Reading a nanobody interface, one round at a time

The target is an actinomycete protein of the antibiotic biosynthesis monooxygenase family, possibly one domain of it. The site is a largely hydrophobic helical surface, together with neighboring strands and loops that carry some charged residues. The binder is a nanobody, and both chains are numbered sequentially, without an antibody numbering scheme.

Target: MLVDGGWSAGPAEPRFPEADDGGNMITEIVTMDVRLGAEEAFSSAFGEVCGLLLVSVGCRSVKLVRGVEDPSRFVAIVEWDSVESSVKNFVDTVRYMAFAARLMPYFVQDPLVEHFDDQLA

Starting nanobody: QVQLVESGGGLAKPGGSLRLSCVATGTVPNVLNLGWYRQAPGKDRELVAEIDGRGETFYADSVKGRFTISRDDAKNAVYLQMSDLKSEDTAVYYCNIRALPDPPIPLRSVHYWGQGTRVTVSS

This is the structural model for those sequences.
Amino acid sequence: MLVDGGWSAGPAEPRFPEADDGGNMITEIVTMDVRLGAEEAFSSAFGEVCGLLLVSVGCRSVKLVRGVEDPSRFVAIVEWDSVESSVKNFVDTVRYMAFAARLMPYFVQDPLVEHFDDQLA
Amino acid sequence: QVQLVESGGGLAKPGGSLRLSCVATGTVPNVLNLGWYRQAPGKDRELVAEIDGRGETFYADSVKGRFTISRDDAKNAVYLQMSDLKSEDTAVYYCNIRALPDPPIPLRSVHYWGQGTRVTVSS
């Protein structure tokens, strides 16, 4: 595939599946294991920075839930227009750097990030 | 290229004190936190203490109240003050920098490790 011809706009290179906007949205599930004893501080920190996520173009909502069986386990449920919008409008921005810097020190290991298409109407 | 150089290890008696130092050379963009880990013979490496960019600290339960982590950004250094040493503190201690990758990958981090400094606590 050549990327010349005067509009070397380049090929479309999303590394993630791109959902069509035909009414489908993407659910992002982030599973986080928080350091023992830091659970309340993490929850508060998430509240402080979740606005950085919510103002991103394509972000529709965020919900943070805490494990009942394991109170150090948290899950963020984020609704996006598409995976591409989450990358372009959040991950590739300085807002993500601030978000990550505030939250990632709380994690025992890097979170698991997964994306899902809606299957029910 | 980043190098982390630990120093200050050695032999101590129970109840004694040691101060570990770690100096970084080179540049690490987007540092999340600095830390000390340790590995005793026959055991997995475990977190001892860490400090983030806001100065918040986390300690393993086994060292709370006895060890203090601190940082000096002007010297690119992180320290571990160890007091009331016990035989179970015998281990190789490793300095660690946790940072964001460049370019970023969603909620992924990278780690940089020093070579370790040995601490032996025995009577």
């Amino acid at each position: 595939m050549l990327v010349d011809g005067g509009w070397s706009a380049g090929p479309a290179e999303p590394r993630f599946p791109e959902a069509d906007d035909g009414g489908n949205m993407i659910t992002e599930i982030v599973t986080m294991d928080v350091r023992l004893g830091a659970e309340e501080a993490f929850s508060s920190a998430f509240g402080e920075v979740c606005g950085l996520l919510l103002v991103s173009v394509g972000c529709r909502s965020v919900k943070l839930v805490r494990g009942v069986e394991d109170p150090s386990r948290f899950v963020a449920i984020v609704e996006w227009d598409s995976v591409e919008s989450s990358v372009k409008n959040f991950v590739d921005t300085v807002r993500y750097m601030a978000f990550a810097a505030r939250l990632m020190p709380y994690f025992v290991q890097d979170p698991l990030v997964e994306h899902f298409d809606d299957q029910l109407a | 290229q980043v190098q982390l150089v630990e120093s200050g290890g050695g032999l101590a008696k129970p109840g004694g004190s040691l101060r570990l130092s770690c100096v970084a050379t080179g540049t690490v963009p987007n540092v999340l936190n600095l830390g000390w880990y340790r590995q005793a013979p026959g055991k997995d490496r475990e977190l001892v203490a860490e400090i983030d960019g806001r100065g918040e600290t986390f300690y393993a339960d086994s060292v709370k109240g006895r060890f203090t982590i601190s940082r000096d950004d002007a010297k690119n250094a992180v320290y571990l003050q160890m007091s009331d040493l016990k035989s179970e503190d015998t281990a190789v201690y490793y300095c660690n920098i946790r940072a964001l990758p460049d370019p970023p990958i969603p909620l992924r981090s990278v780690h940089y490790w020093g070579q370790g400094t040995r601490v032996t606590v025995s009577s």

The structures are computed, and every verdict rests on a prediction of the interface, with no affinity measured.

At the start, the nanobody's CDR1 lies against target Met97, Ala101 and Met104, while CDR2 meets target Arg35, Arg102, Pro105 and Tyr106. CDR3 reaches from target Val91 and Tyr96 across to Asp110 and Val113. This design is the current lead, and each round edits the lead and is compared with it. Substitutions always refer to the nanobody.

Round 1 tries Leu107Asn in CDR3, which is expected to hurt badly. The leucine rests on target Met104, Pro111 and Val113, and its backbone hydrogen-bonds to target Tyr96. With asparagine, no reliable binding mode emerges, probably because a polar amide is costly to bury among nonpolar side chains.

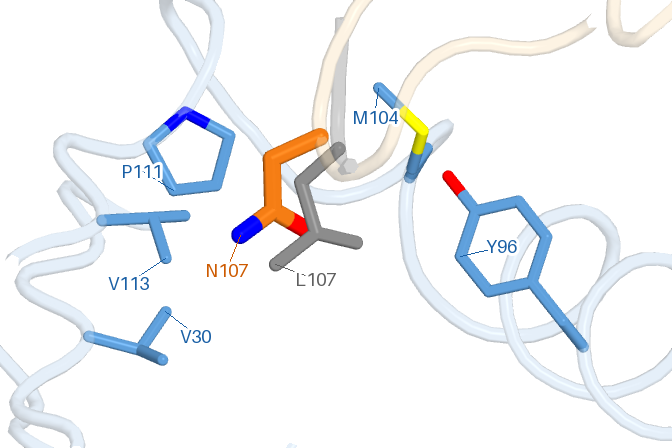
Leu107Asn laid onto the earlier pose near target Tyr96, Met104, Pro111 and Val113, with the old side chain gray, the new one orange and target residues blue. The close-ups each come from a single predicted structure, whose polar contacts are dashed; some don't hold up in repeat predictions, and the text doesn't count them.

Round 2 tries Leu107Trp, and it outperforms the current lead in silico. The indole keeps the contacts with target Pro111 and Val113, gives up Met104, and reaches Val30, Met32, Phe99 and Phe107. The backbone bond to target Tyr96 survives. The larger ring appears to fill a hydrophobic pocket that leucine only partly occupies. This design becomes the current lead.

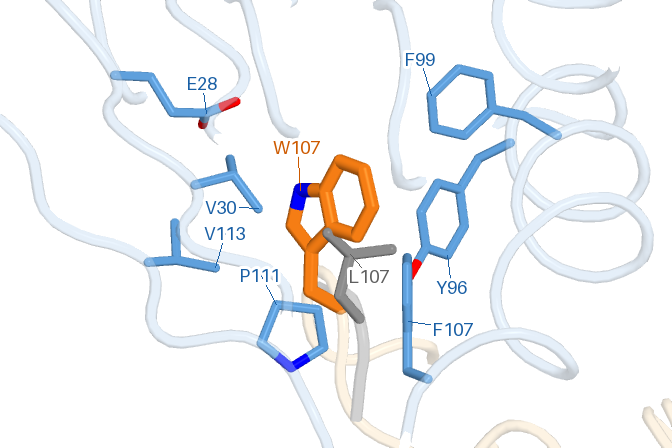
Leu107Trp among target Val30, Tyr96, Phe99, Phe107, Pro111 and Val113.

In round 3, Leu100Gly/Arg108Lys makes the nanobody far less likely to bind, by the model. In CDR3, Leu100 covers target Met97 and Ala100, and Arg108 forms a salt bridge with target Asp110. Neither replacement holds a contact, and the nanobody docks differently. Glycine removes packing and lysine offers fewer hydrogen-bond donors, so either could be responsible.

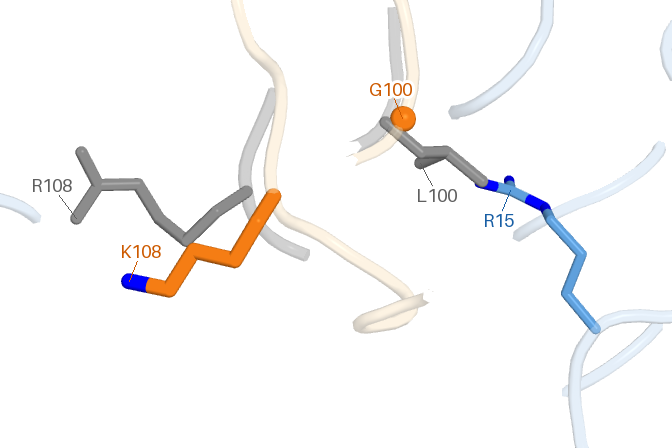
Leu100Gly/Arg108Lys near target Arg15, with the old binder laid onto the new pose.

Round 4, Val28Ile, performs about the same in silico. Neither side chain at this CDR1 position stays in touch with the target, so the extra carbon has little to act on. The lead keeps valine.

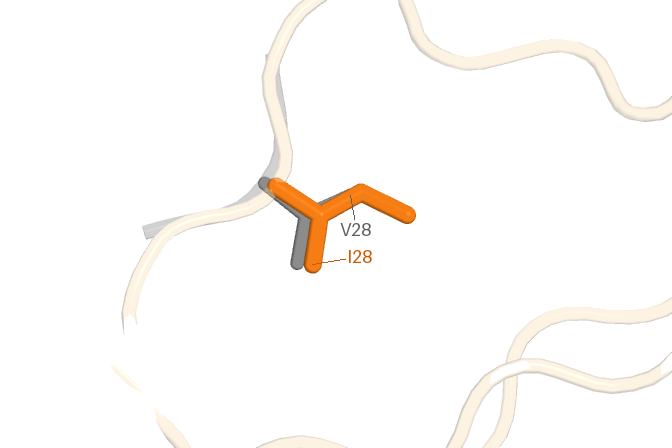
Val28Ile, with no target residue close enough to be drawn.

Leu32Tyr/Arg98Ser, in round 5, is expected to make little difference and is not kept. In CDR1, tyrosine retains leucine's contacts with target Ala101 and Met104 and adds Pro105. In CDR3, serine loses arginine's salt bridge to target Asp110 and its hydrogen bonds to the backbone of target Met104 and Phe107, but also removes a positive charge near target Arg35. Gains and losses may cancel.

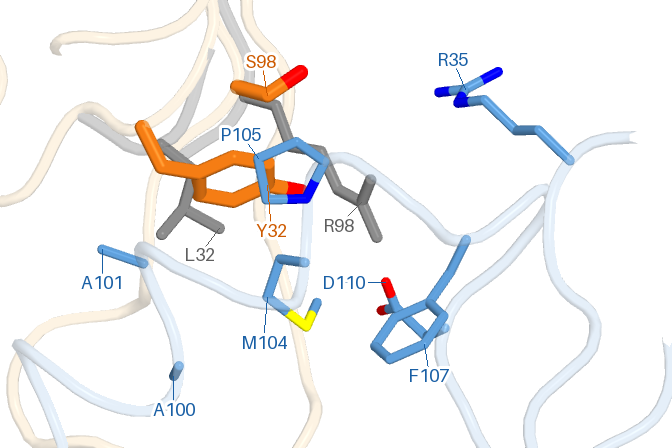
Leu32Tyr/Arg98Ser with target Arg35, Ala101, Met104, Pro105, Phe107 and Asp110.

Round 6 brings Glu50Val/Arg54Lys, which underperforms severely in silico. In CDR2, Glu50 pairs with target Arg35, and Arg54 lies against the like-charged target Arg102. The variant adopts another pose, with Val50 on target Val94 and Met97 and Lys54 making no lasting contact. The lost salt bridge is a plausible cause, though neither substitution is tested alone.

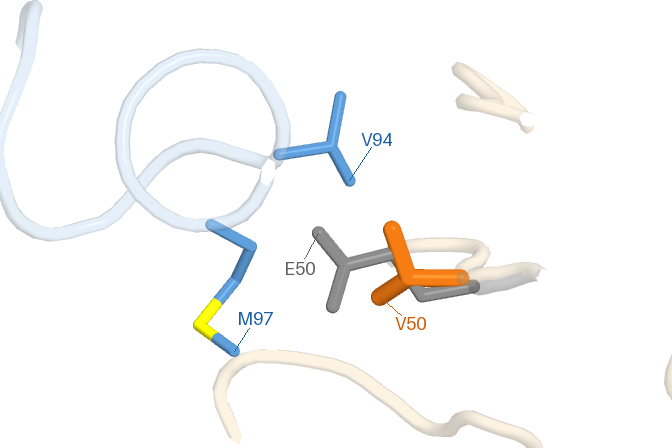
Glu50Val with target Val94 and Met97, the old binder laid onto the new pose.

With Pro29Glu/His111Arg in round 7, the nanobody is more likely to bind, by the model. CDR1 position 29 has no persistent target contact before or after. In CDR3, His111 has none either, and its replacement sits near target Arg35, which would ordinarily be repulsive. The contacts do not explain the gain. Both substitutions enter the current lead.

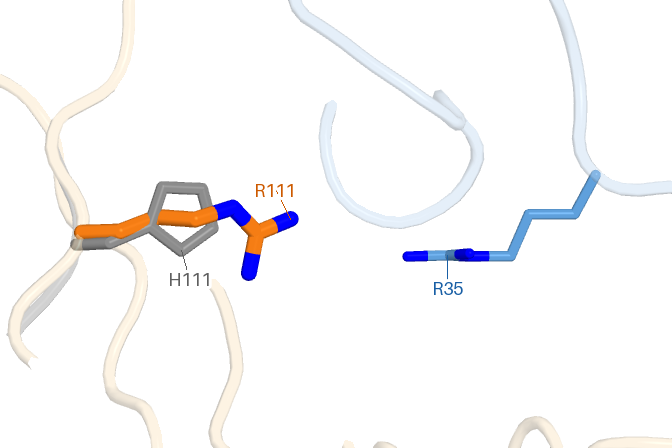
His111Arg beside target Arg35.

Round 8 tests Pro104Ser, which is expected to hurt greatly. The CDR3 proline lies against target Tyr96, and the serine variant yields no dependable pose. Proline offers a nonpolar ring and restricts the backbone, so serine may both remove packing and loosen the loop.

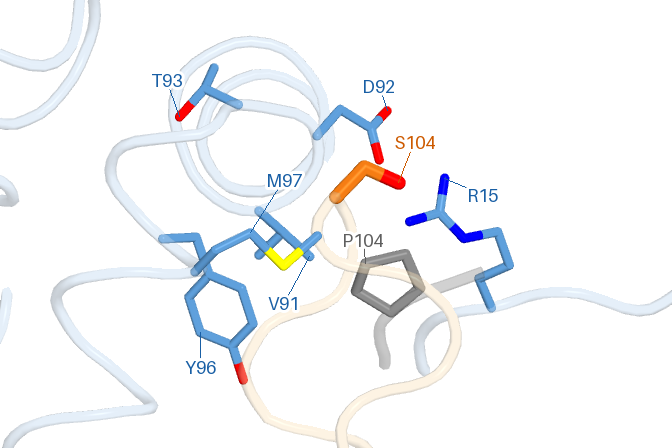
Pro104Ser laid onto the earlier pose near target Val91, Tyr96 and Met97.

In round 9, Arg54His/Phe58Ala underperforms by a wide margin in silico. In CDR2, histidine only grazes target Arg102, where arginine packed. Phe58 lies against target Arg35 and Tyr106, whereas alanine just brushes Arg35. The hydrogen bond from nanobody Glu56 to target Tyr106 also disappears. Losing the aromatic ring may undermine this edge of the interface, but the histidine could share the blame.

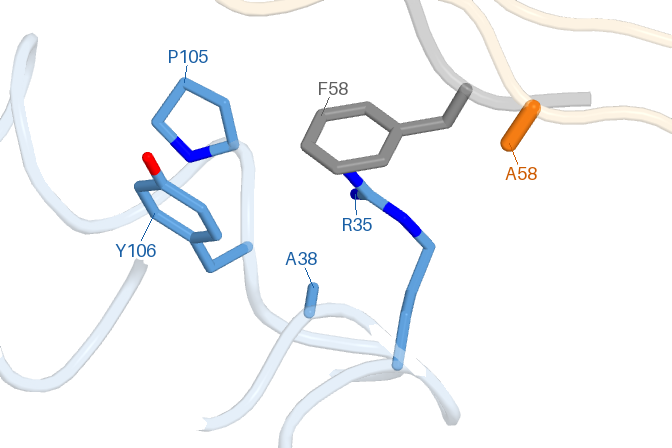
Phe58Ala with target Arg35, Ala38, Pro105 and Tyr106.

Round 10, Ile105Glu/Pro106Trp, is expected to hurt. In CDR3, Glu105 makes a backbone hydrogen bond to target Tyr96, which isoleucine scarcely reaches in the current lead. Where proline touches target Phe16 and Val91, tryptophan spreads over target Glu28, Phe90, Val91, Tyr96 and Val113 and hydrogen-bonds to Glu28. More contact does not guarantee a better design. Perhaps the loop misses proline's rigidity, or the new charge is poorly placed.

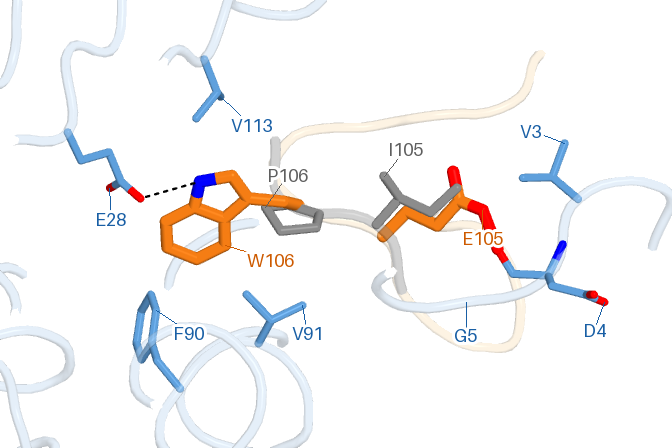
Ile105Glu/Pro106Trp near target Glu28, Phe90, Val91 and Val113.

Pro104Phe, in round 11, leaves the nanobody much less likely to bind, by the model. Phenylalanine loses proline's contact with target Tyr96 and finds no other. The pose shifts, drawing nanobody Leu100 off target Ala100 and nanobody Trp107 off target Val30 and Met32. Taken with serine, this suggests that proline's shape matters more than hydrophobicity alone.

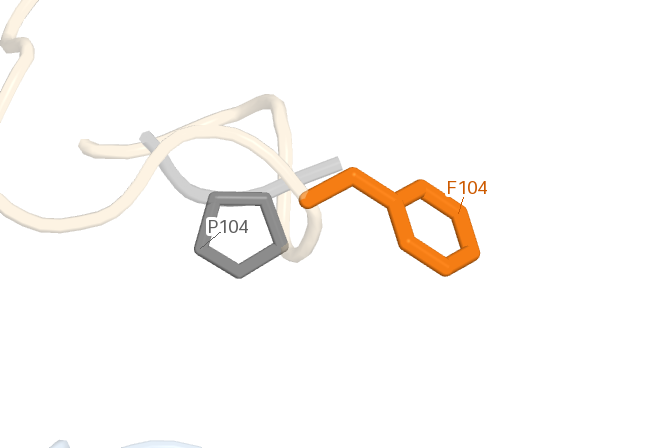
Pro104Phe, with the old binder laid onto the new pose and no target residue close enough to be drawn.

Round 12 tries Asp52Ser/Ser109Thr, which is about as likely to bind as the current lead, by the model. CDR2 position 52 stays on target Pro105. In CDR3, threonine preserves serine's hydrogen bonds to target Asp110 and adds packing there and on target Met104. Nanobody Leu32, Asn33 and Glu56 gain contacts around target Pro105 and Tyr106, while nanobody Trp107 loses target Met32. With no net benefit, the pair is dropped.

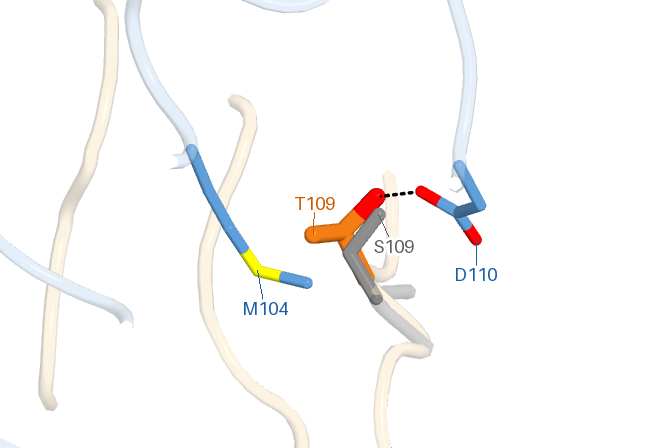
Ser109Thr with target Met104 and Asp110.

Asn33Asp, in round 13, is expected neither to help nor to hurt. Both side chains at this CDR1 position only skim target Pro105. Nanobody Arg98 loses its salt bridge to target Asp110 and its bond to the backbone of target Phe107, apparently at little cost. Asparagine stays.

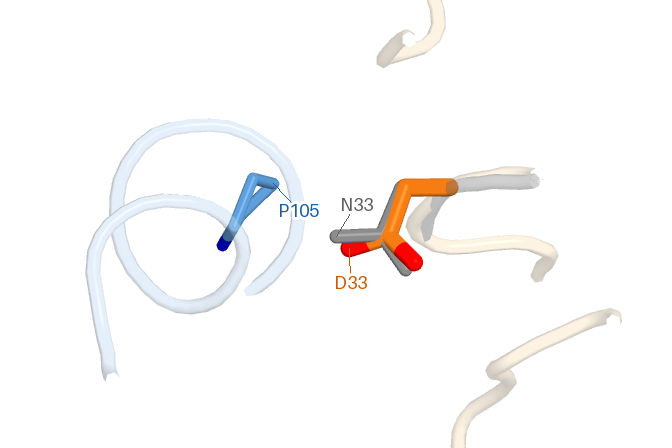
Asn33Asp beside target Pro105.

Round 14 tests Asp52Thr, which is expected to help. Threonine, like aspartate, sits on target Pro105. Nanobody Leu32 now packs there too, Asn33 hydrogen-bonds to that proline's backbone, and nanobody Glu56 settles against target Tyr106. Nanobody Arg98 is also no longer close to target Arg35. The same new contacts appear with serine in round 12 without a benefit, so they are at most part of the explanation; threonine's methyl group may suit the proline ring better. This becomes the current lead.

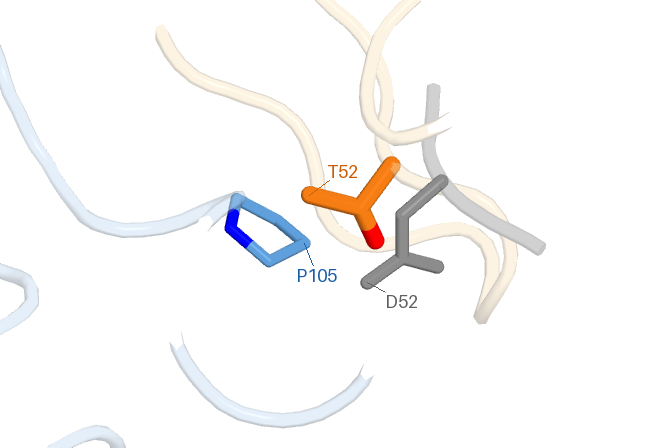
Asp52Thr beside target Pro105.

In round 15, Thr52Ser/Pro104Glu underperforms heavily in silico. Proline's packing on target Val91, Tyr96 and Met97 gives way to a salt bridge with target Arg15 in a different pose, and Ser52 no longer meets target Pro105. The earlier rounds at position 104 make the lost proline the likelier cause.

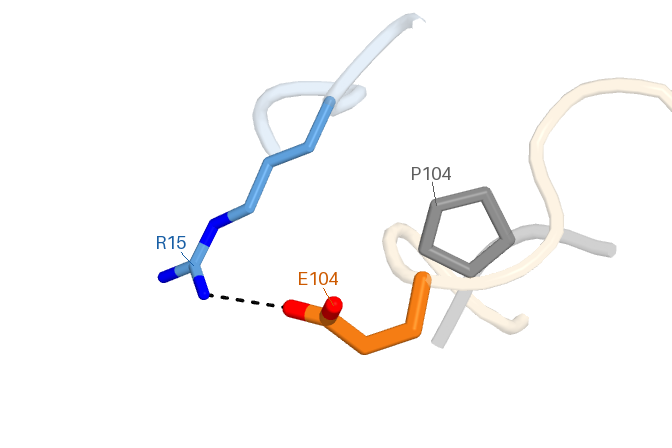
Pro104Glu with target Arg15, the old binder laid onto the new pose.

Trp107Val, in round 16, is expected to hurt a great deal. Tryptophan spans target Val30, Phe99, Phe107, Pro111 and Val113, while valine gives no trustworthy pose. Although nonpolar, it is presumably too short to anchor the loop in this pocket.

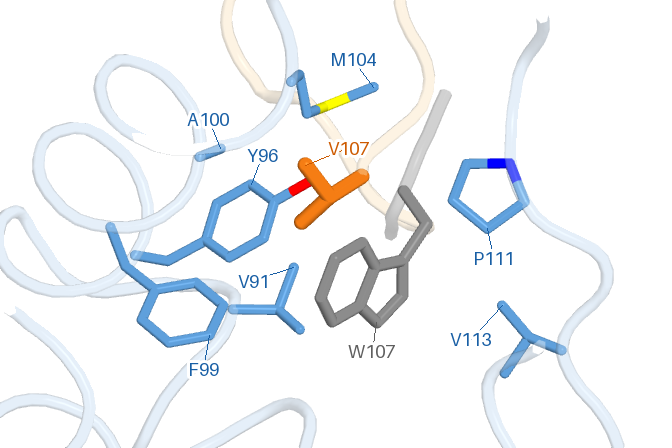
Trp107Val laid onto the earlier pose near target Tyr96, Phe99, Met104, Pro111 and Val113.

Round 17 combines Asn33His/Trp107Phe, and the result is far less likely to bind, by the model. Phenylalanine keeps tryptophan's partners and adds target Met104. Histidine still touches target Pro105 but loses the hydrogen bond to its backbone, and nanobody Leu32 slips off that proline. The contacts point toward position 33, without clearing the smaller ring at 107.

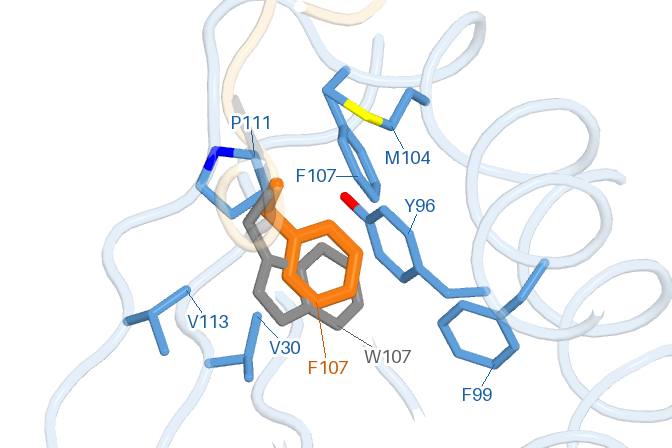
Trp107Phe among target Val30, Tyr96, Phe99, Met104, Phe107, Pro111 and Val113.

Round 18, Asn33Tyr, underperforms sharply in silico. Tyrosine touches target Pro105 but lacks asparagine's hydrogen bond. Nanobody Glu56 stops packing on target Tyr106, Phe58 leaves target Ala38, and Arg98 loses its bond to the backbone of target Met104. Since the similarly sized aspartate is tolerated in an earlier lead, crowding by a ring may matter more than the lost bond itself.

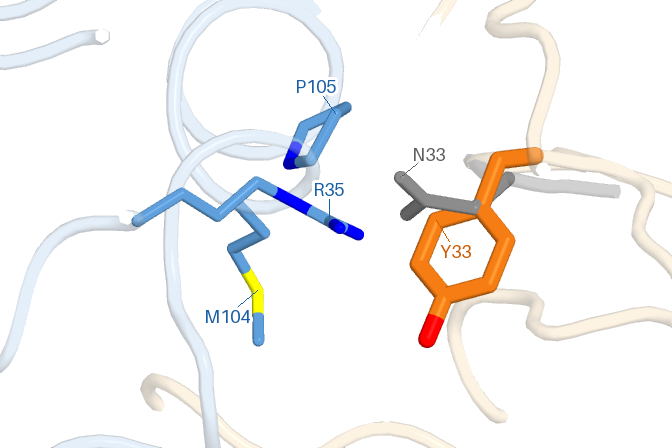
Asn33Tyr with target Arg35, Met104 and Pro105.

The best design is the lead from round 14, which carries Pro29Glu/Asp52Thr/Leu107Trp/His111Arg. It far outperforms the starting nanobody in silico, and its interface is predicted with confidence.

Final nanobody: QVQLVESGGGLAKPGGSLRLSCVATGTVENVLNLGWYRQAPGKDRELVAEITGRGETFYADSVKGRFTISRDDAKNAVYLQMSDLKSEDTAVYYCNIRALPDPPIPWRSVRYWGQGTRVTVSS

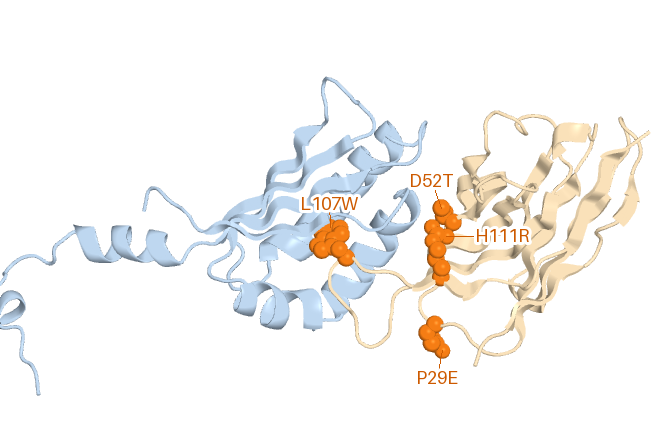
The whole final complex, with the target pale blue, the binder pale orange and side chains that differ from the start as orange spheres.

For this target, the predictions favor a large hydrophobic side chain at nanobody position 107, with tryptophan the best tried, in the pocket lined by target Val30, Phe99, Phe107, Pro111 and Val113. They favor proline at nanobody 104 against target Val91, Tyr96 and Met97, and compact residues around target Pro105, namely nanobody Thr52 and Asn33. Evidence from paired substitutions, which is less certain, supports keeping nanobody Glu50 opposite target Arg35, Phe58 on target Tyr106, Leu100 on target Met97 and Ala100, Pro106 on target Val91, and Arg108 opposite target Asp110. Nanobody Glu29 and Arg111 are favored together, for reasons that remain unclear. The predictions argue against a polar or short side chain at nanobody 107, against replacing the proline at 104, and against an aromatic ring at 33.